The target is a Rho-GAP domain-containing protein.

Target sequence: MNGIVKVFMPRAAYEDSLMHITFTDDAPVFDGSSLTVRFNACVDGEPVACEISAEALEDHFGADSPLEDVLISAFERGRARIRSVCAEALDQNGGESVILHSGLFRVEGMESDRRLKT

Starting minibinder sequence: MGEILKVVEIVKEDPEYLLEQIKLNKDKDSKLDSDSVSTVYIMAKYGEESPISRDFFERRFNKISEEERKKIVEIVLKLIQ

The predicted pose of the binder on its target:
């Protein structure tokens, strides 16, 4: 491997070409003006603000209303999947901030790993 | 759609009262349609200044029948009385 990395390496950290994406443990924050829940990623050591829409939380993470406490609870239950999808979106967006809309969670290959149900 | 918009105007006088009633009644009746009633709260609180919140409200209430909207109107009015 090492040395030079082709356009994409799966999970391994690469010294010279791919971004390293992690997520902070900061509490998520509801934004009523945009109807999103804000959270932070860390891309190559730099903080990047990310958001997930209320509609995505209702459609895919069990929020049964757009109320702040309901959306925050849904975010916490879905944190692992949200982070996984967010990392993919950040990679596709060059490490710049993203808003995760409901449609992104319907894309094949980005759904949760809850056993592929037909 | 006119009736639900009139209810939004009523709720704007104190949106937090509706929020409080939603929470109290959800604990008592888990079948309360909190999504639709909560969307009225969102519109009342954020709709004047947030095109996103207005669009969220419109998309949800345009998908349902006028009969269903009338049921939500009755629920909200009962909650805030």
């Amino acid at each position: 491997m090492n040395g030079i990395v082709k356009v994409f390496m799966p999970r391994a950290a690469y010294e010279d070409s791919l971004m390293h994406i992690t997520f902070t443990d900061d509490a998520p924050v509801f934004d009523g003006s945009s109807l999103t829940v804000r959270f932070n990623a860390c891309v190559d050591g730099e903080p990047v603000a990310c958001e997930i829409s209320a509609e995505a939380l209702e459609d895919h993470f069990g929020a049964d209303s757009p109320l702040e406490d309901v959306l925050i609870s849904a975010f916490e239950r879905g944190r692992a999947r949200i982070r996984s999808v967010c990392a993919e979106a950040l990679d596709q967006n060059g490490g710049e901030s993203v808003i995760l809309h409901s449609g992104l969670f319907r894309v094949e290959g980005m759904e949760s790993d809850r056993r592929l149900k037909t | 759609m006119g009736e639900i918009l009139k209810v939004v105007e009523i709720v704007k006088e104190d949106p937090e009262y509706l929020l409080e009633q939603i929470k109290l009644n959800k604990d008592k009746d888990s079948k309360l349609d909190s999504d639709s009633v909560s969307t009225v709260y969102i519109m009342a609180k954020y709709g004047e200044e947030s095109p996103i919140s207005r669009d969220f409200f419109e998309r949800r209430f345009n998908k349902i029948s006028e009969e269903e909207r009338k049921k939500i109107v009755e629920i909200v009015l009962k909650l805030i009385q």

All structures and binding outcomes here are computed predictions, not measurements.

Trial 1 checks the binder edit Ser34Tyr in silico, and it looks like a wash. Binder Ser34, in helix 3, only grazes target Asp64 and Ser65, whereas tyrosine lies against both and reaches Leu67 and Val70. More contact need not mean better predicted binding, and the starting design remains the current lead.

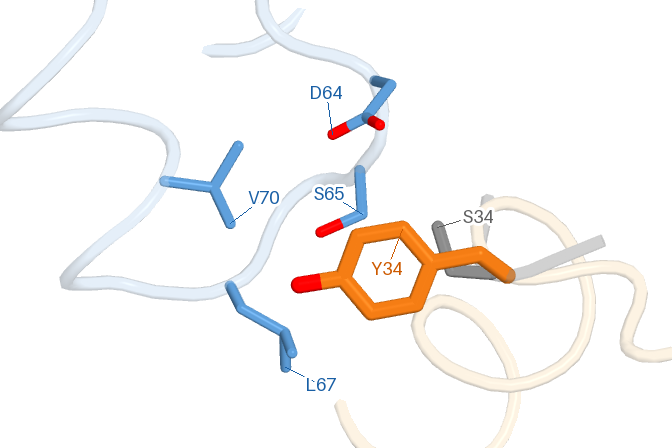
Ser34Tyr beside target Asp64, Ser65, Leu67 and Val70, with the old side chain gray, the new one orange and target residues blue. Each close-up shows one of several predicted models, with close polar atoms joined by dashes; the description keeps to bonds found in a majority of the models.

In trial 2, the variant with Leu19Lys and Arg60Lys is predicted to bind far more weakly. In the current lead, binder Leu19 rests on target Leu67, and binder Arg60 forms a salt bridge with target Glu58. The variant cannot be placed reliably on the target. Lysine may spoil the hydrophobic contact or mimic arginine's broad charged group poorly, but the two effects cannot be separated. Neither edit is kept.

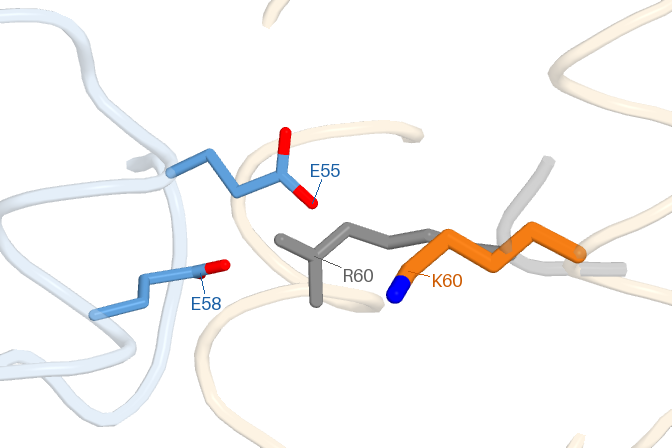
Arg60Lys near target Glu55 and Glu58, with the variant laid onto the earlier design's pose.

Ser53Val, in trial 3, is likely a large setback and is dropped. Binder Ser53, in helix 4, hydrogen-bonds to the backbone of target Gly32. Valine has no hydroxyl and branches close to the main chain, but with no dependable model of the new complex, it is unclear whether either difference causes the loss.

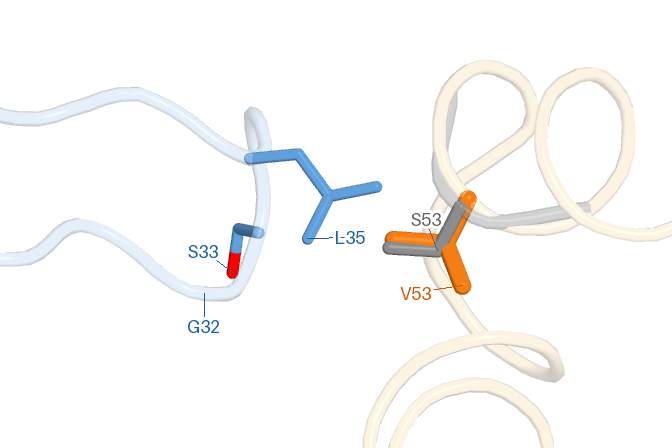
Ser53Val with target Gly32, Ser33 and Leu35.

Trial 4 models Lys26Tyr, which looks like a steep downgrade. Binder Lys26, in helix 2, makes a salt bridge with target Asp64, and the variant has no convincing bound arrangement. A neutral aromatic ring cannot replace that charge pairing, which may explain the result. Lysine stays.

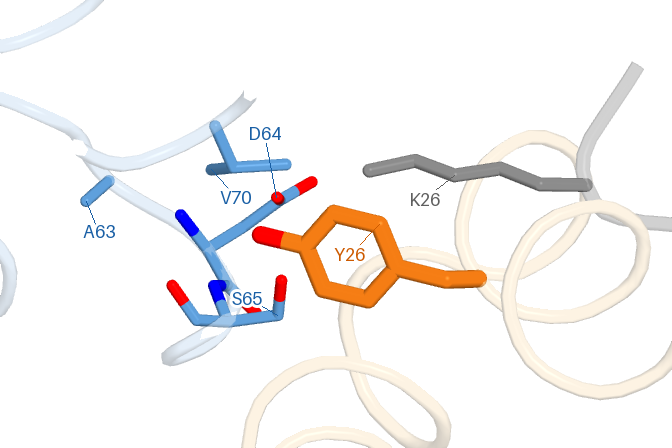
Lys26Tyr overlaid on the earlier design's pose, near target Ala63, Asp64, Ser65 and Val70.

All told, the Asp35Lys variant of trial 5 is predicted to bind more strongly. Binder Asp35, in helix 3, holds a negative charge close to another on target Glu58. Lysine instead lies against target Glu58 and Asp64, so the gain plausibly comes from replacing repulsion with a charge that suits this acidic patch. This variant becomes the current lead.

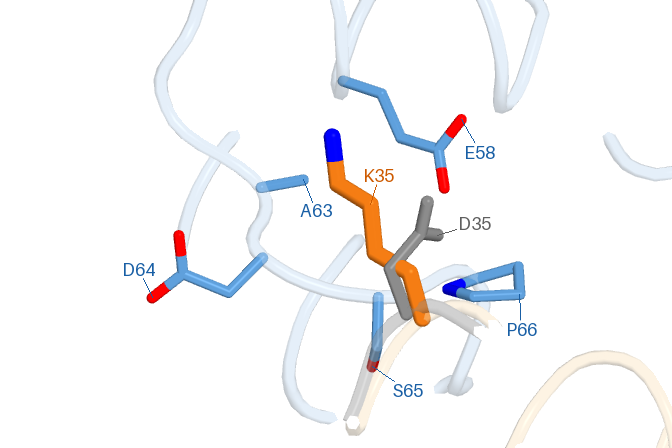
Asp35Lys among target Glu58, Ala63, Asp64, Ser65 and Pro66.

Phe56Val, in trial 6, is likely a major setback. Binder Phe56 extends from helix 4 to cover target Leu35 and Pro66. The prediction for valine gives no trustworthy placement, perhaps because so short a side chain cannot span these two nonpolar residues. The current lead keeps its phenylalanine.

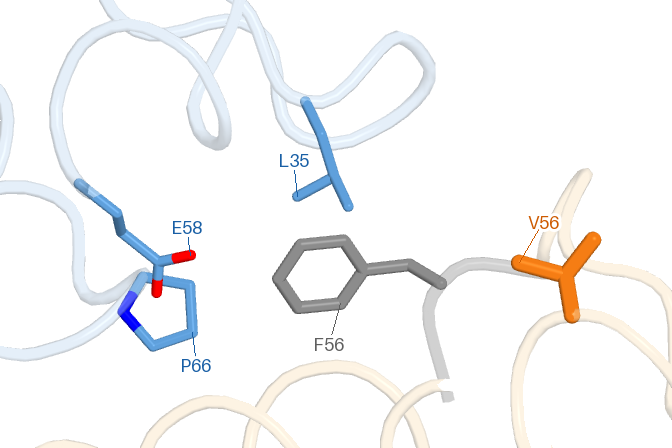
Phe56Val superposed on the earlier design's pose, with target Leu35, Glu58 and Pro66.

Trial 7 checks Ser36Met computationally, and it looks like a draw. Neither serine nor methionine at this helix 3 position keeps a steady hold on the target. The neighboring binder Lys35 loses its contact with target Glu58, at no evident cost. The current lead is unchanged.

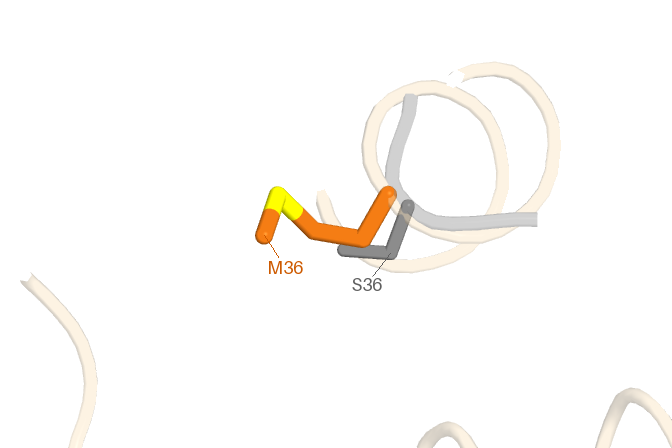
Ser36Met, with no target residue close enough to be drawn.

In trial 8, the variant combining Ser36Met and Ser53Ala is expected to bind more strongly. Binder Met36 still makes no lasting target contact, while Ala53 gives up the hydrogen bond to target Gly32 and just brushes target Leu35. Since Ser36Met alone makes little difference, Ser53Ala probably supplies the gain, at least alongside Met36. The contacts do not explain why, though they show that the hydrogen bond is dispensable here. Both edits enter the current lead.

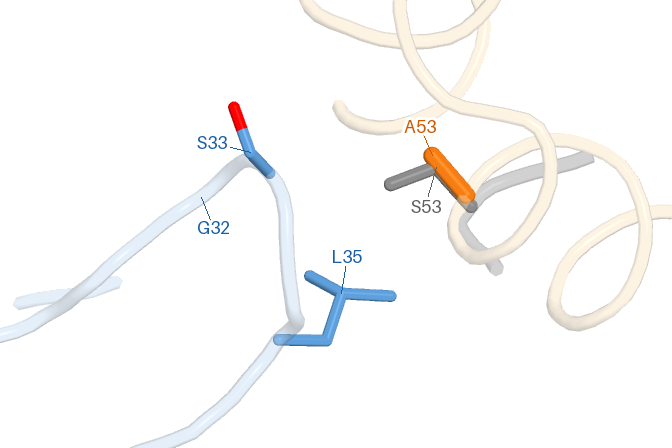
Ser53Ala next to target Gly32, Ser33 and Leu35.

Ser34Tyr returns in trial 9 and is likely a wash. Tyrosine turns light contact with target Asp64 and Ser65 into fuller packing that includes Leu67, and binder Lys35 gains a salt bridge with target Glu58. These additions look attractive but bring no clear predicted benefit, so the binder retains Ser34.

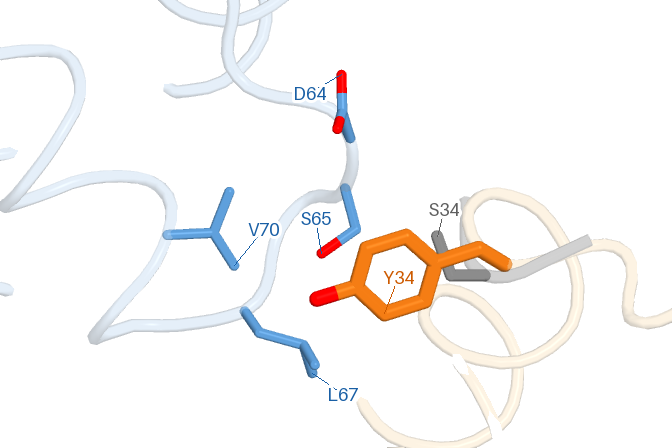
Ser34Tyr alongside target Asp64, Ser65, Leu67 and Val70.

Trial 10 tests Ser38Leu with Tyr46Leu in silico, and the pair looks like a severe downgrade. Both positions lie in binder helix 3, where Ser38 sits against target Pro66 and Leu67, and Tyr46 against target Phe30 and Gly32. How the variant would dock is uncertain. Leucine might crowd the first site or cover the second less well than a flat ring, and either could be responsible. Both edits are discarded.

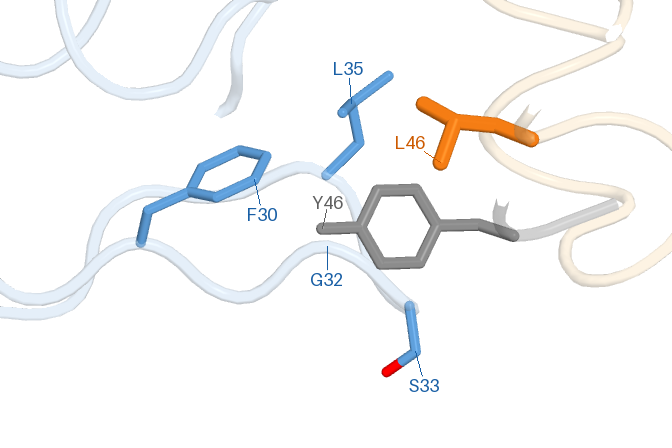
Tyr46Leu with target Phe30, Gly32, Ser33 and Leu35.

Overall, the Ala53Val variant of trial 11 is predicted to bind about as well as the current lead, which keeps Ala53. Valine settles against target Leu35, which alanine only skims. The same residue fares badly in trial 3, before Lys35 and Met36 are present, so its effect seems to depend on the rest of the binder. It cannot simply be too big for this position.

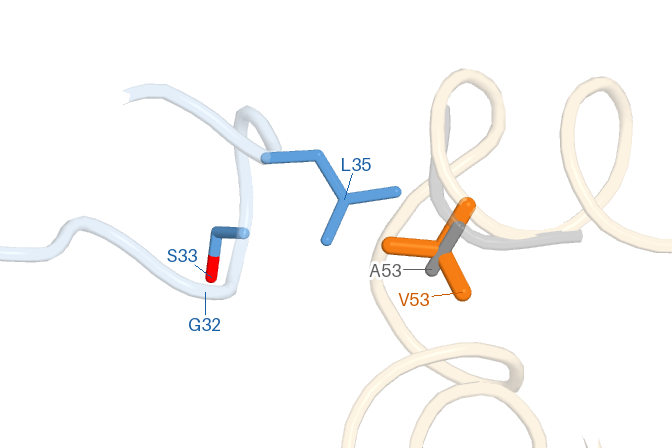
Ala53Val near target Gly32, Ser33 and Leu35.

Ile42Met with Ile52Leu, in trial 12, is likely a setback. In helix 3, binder Ile42 contacts target Leu35 and Pro66; methionine keeps Pro66 but trades Leu35 for Phe30 and Leu67. In helix 4, binder Leu52 keeps isoleucine's contact with target Ser34 and adds Leu35. Binder Ala53 and Phe57 also close in on target Leu35, and binder Lys35 pairs with target Glu58.

Against these gains, binder Phe56 leaves target Pro66, and binder Arg59 loses its salt bridge to target Glu55. Even conservative edits can apparently rearrange an interface unfavorably, though neither can be blamed alone. Neither is carried forward.

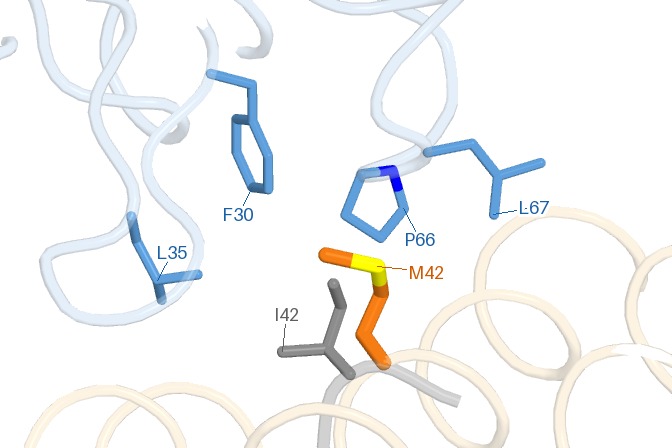
Ile42Met among target Phe30, Leu35, Pro66 and Leu67.

Trial 13 models Thr39Phe with Ile52Ser, and the result looks like a large downgrade. Binder Thr39, in helix 3, hardly reaches target Pro66, while phenylalanine presses on both Pro66 and Glu58. Binder Ser52 still touches target Ser34 and adds a hydrogen bond to its backbone. Meanwhile, binder Phe56 shifts from target Pro66 to Ala54 and Glu58, and binder Lys35 gains a salt bridge to that glutamate. The new ring may displace Phe56, or isoleucine's nonpolar bulk may be missed. The current lead stands.

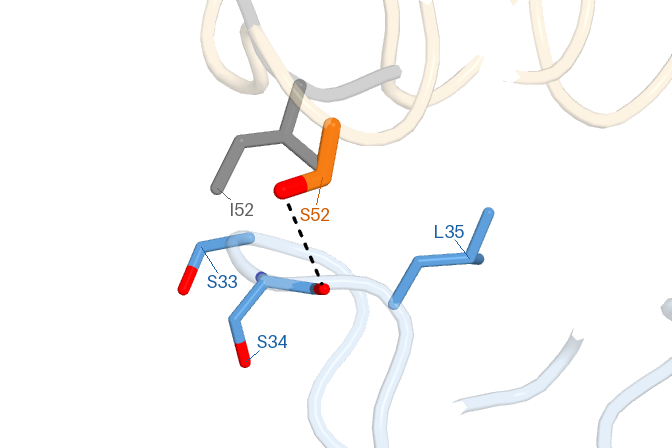
Ile52Ser beside target Ser33, Ser34 and Leu35.

In trial 14, the Tyr46Ala variant is predicted to bind far more weakly and is set aside. Alanine removes the binder ring that lies on target Phe30 and Gly32, and no reliable complex emerges. Because this edit comes alone, it points directly to Tyr46, whose flat face probably suits an aromatic neighbor and the exposed backbone of a glycine.

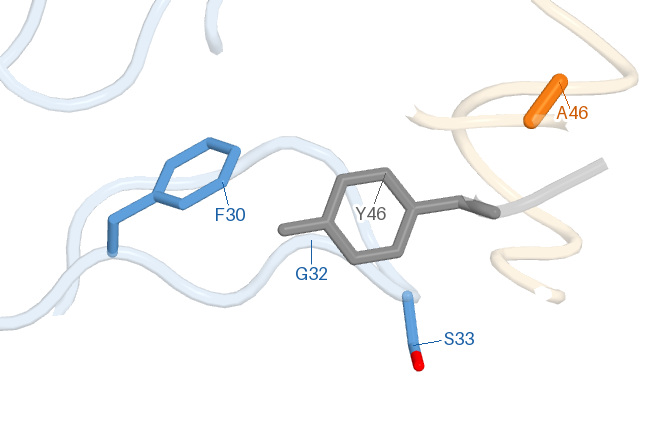
Tyr46Ala laid onto the earlier design's pose, by target Phe30, Gly32 and Ser33.

Tyr46Asp, in trial 15, is likely a large setback too. The binder's position again becomes uncertain, so there are no new contacts to read. Aspartate is short and charged, presumably a poor substitute for a ring against target Phe30 and Gly32. Tyr46 stays.

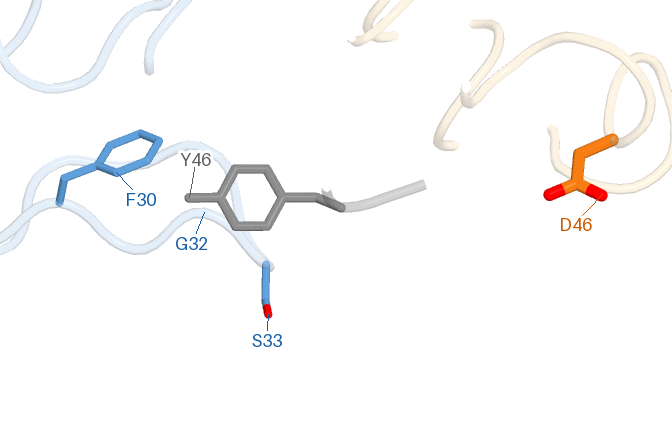
Tyr46Asp overlaid on the earlier design's pose, with target Phe30, Gly32 and Ser33.

Trial 16 checks Asp29Leu with Ala53Val in silico, and the pair looks like a wash. Binder position 29 lies in a loop and has no consistent target contact with either side chain. Binder Val53 again leans more fully on target Leu35 than alanine does. Together with trial 11, this suggests that both edits are roughly neutral, and neither is adopted.

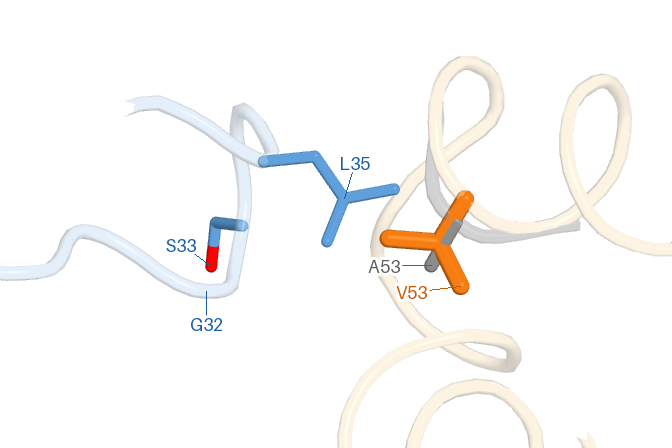
Ala53Val alongside target Gly32, Ser33 and Leu35.

In trial 17, the variant with Ser38Tyr and Ile52Val is expected to bind far more weakly. In the current lead, binder Ser38 fits against target Pro66 and Leu67, and binder Ile52 against target Ser34. The variant yields no credible docking. Tyrosine could be too bulky at the first site, or valine too short at the second, and both edits are dropped.

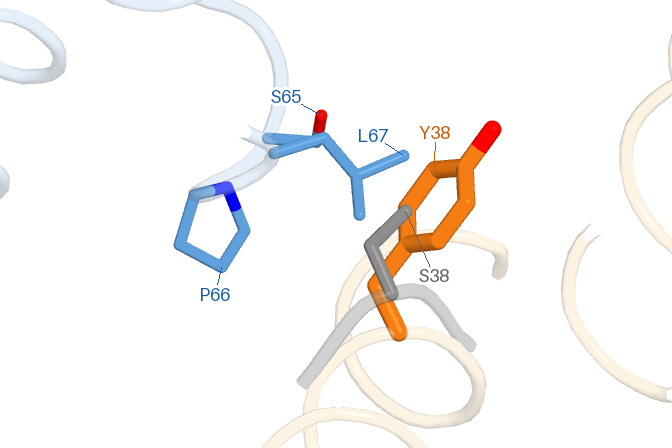
Ser38Tyr near target Ser65, Pro66 and Leu67.

Ser38Trp with Tyr46His, in trial 18, is likely a major setback. The binder takes on a very large side chain where serine meets target Pro66 and Leu67, and a smaller, more polar ring where tyrosine meets target Phe30 and Gly32. With the bound arrangement unresolved, crowding and lost packing are both possible causes. Neither edit is kept.

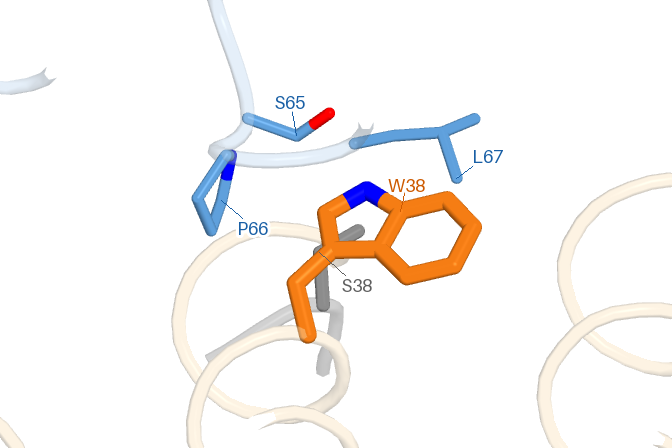
Ser38Trp with target Ser65, Pro66 and Leu67.

The best design overall comes from trial 8. It carries Asp35Lys, Ser36Met and Ser53Ala, has a confidently modelled interface, and is predicted to bind far better than the starting design.

Final sequence: MGEILKVVEIVKEDPEYLLEQIKLNKDKDSKLDSKMVSTVYIMAKYGEESPIARDFFERRFNKISEEERKKIVEIVLKLIQ

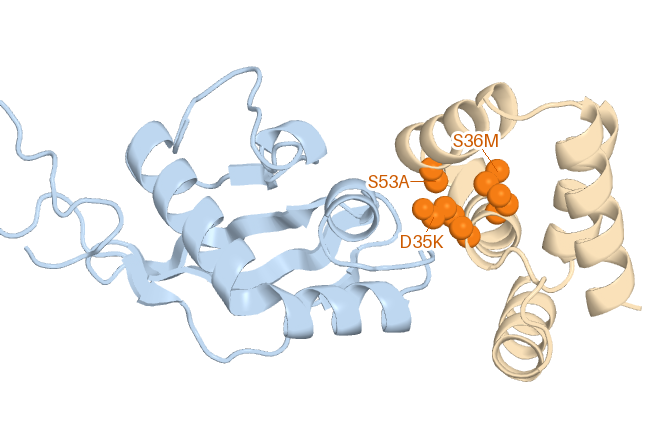
The whole final complex, with the target pale blue, the binder pale orange and the side chains that differ from the start as orange spheres.

Against this target, the predictions favor a binder that covers the nonpolar surface with well-fitted side chains. Single edits give the clearest support to two binder aromatics: Tyr46 on target Phe30 and Gly32, and Phe56 on target Leu35, Glu55 and Pro66. Around them, binder Ile42 meets target Leu35 and Pro66, binder Leu19 and Tyr41 cover target Leu67, and binder Ile52 rests on target Ser34. Binder Ser50 hydrogen-bonds to the backbone of target Ser33. A small residue seems prudent at binder position 38, although larger ones appear only in paired edits, and position 53 does well with alanine or, in the final background, valine.

The predictions also favor positive charge facing the target's acidic residues, with binder Lys23, Arg59 and Arg60 pairing with target Asp69, Glu55 and Glu58, respectively. Lysine is preferred to aspartate at binder position 35 and to tyrosine at 26, although neither lysine is among the final model's steady contacts. The changes to avoid are placing an acid near target Glu58, shrinking binder Tyr46 or Phe56 and, more tentatively, replacing binder Ile42 or Ile52. Added bulk at binder positions 29, 34 and 36 appears tolerated but shows no predicted gain of its own.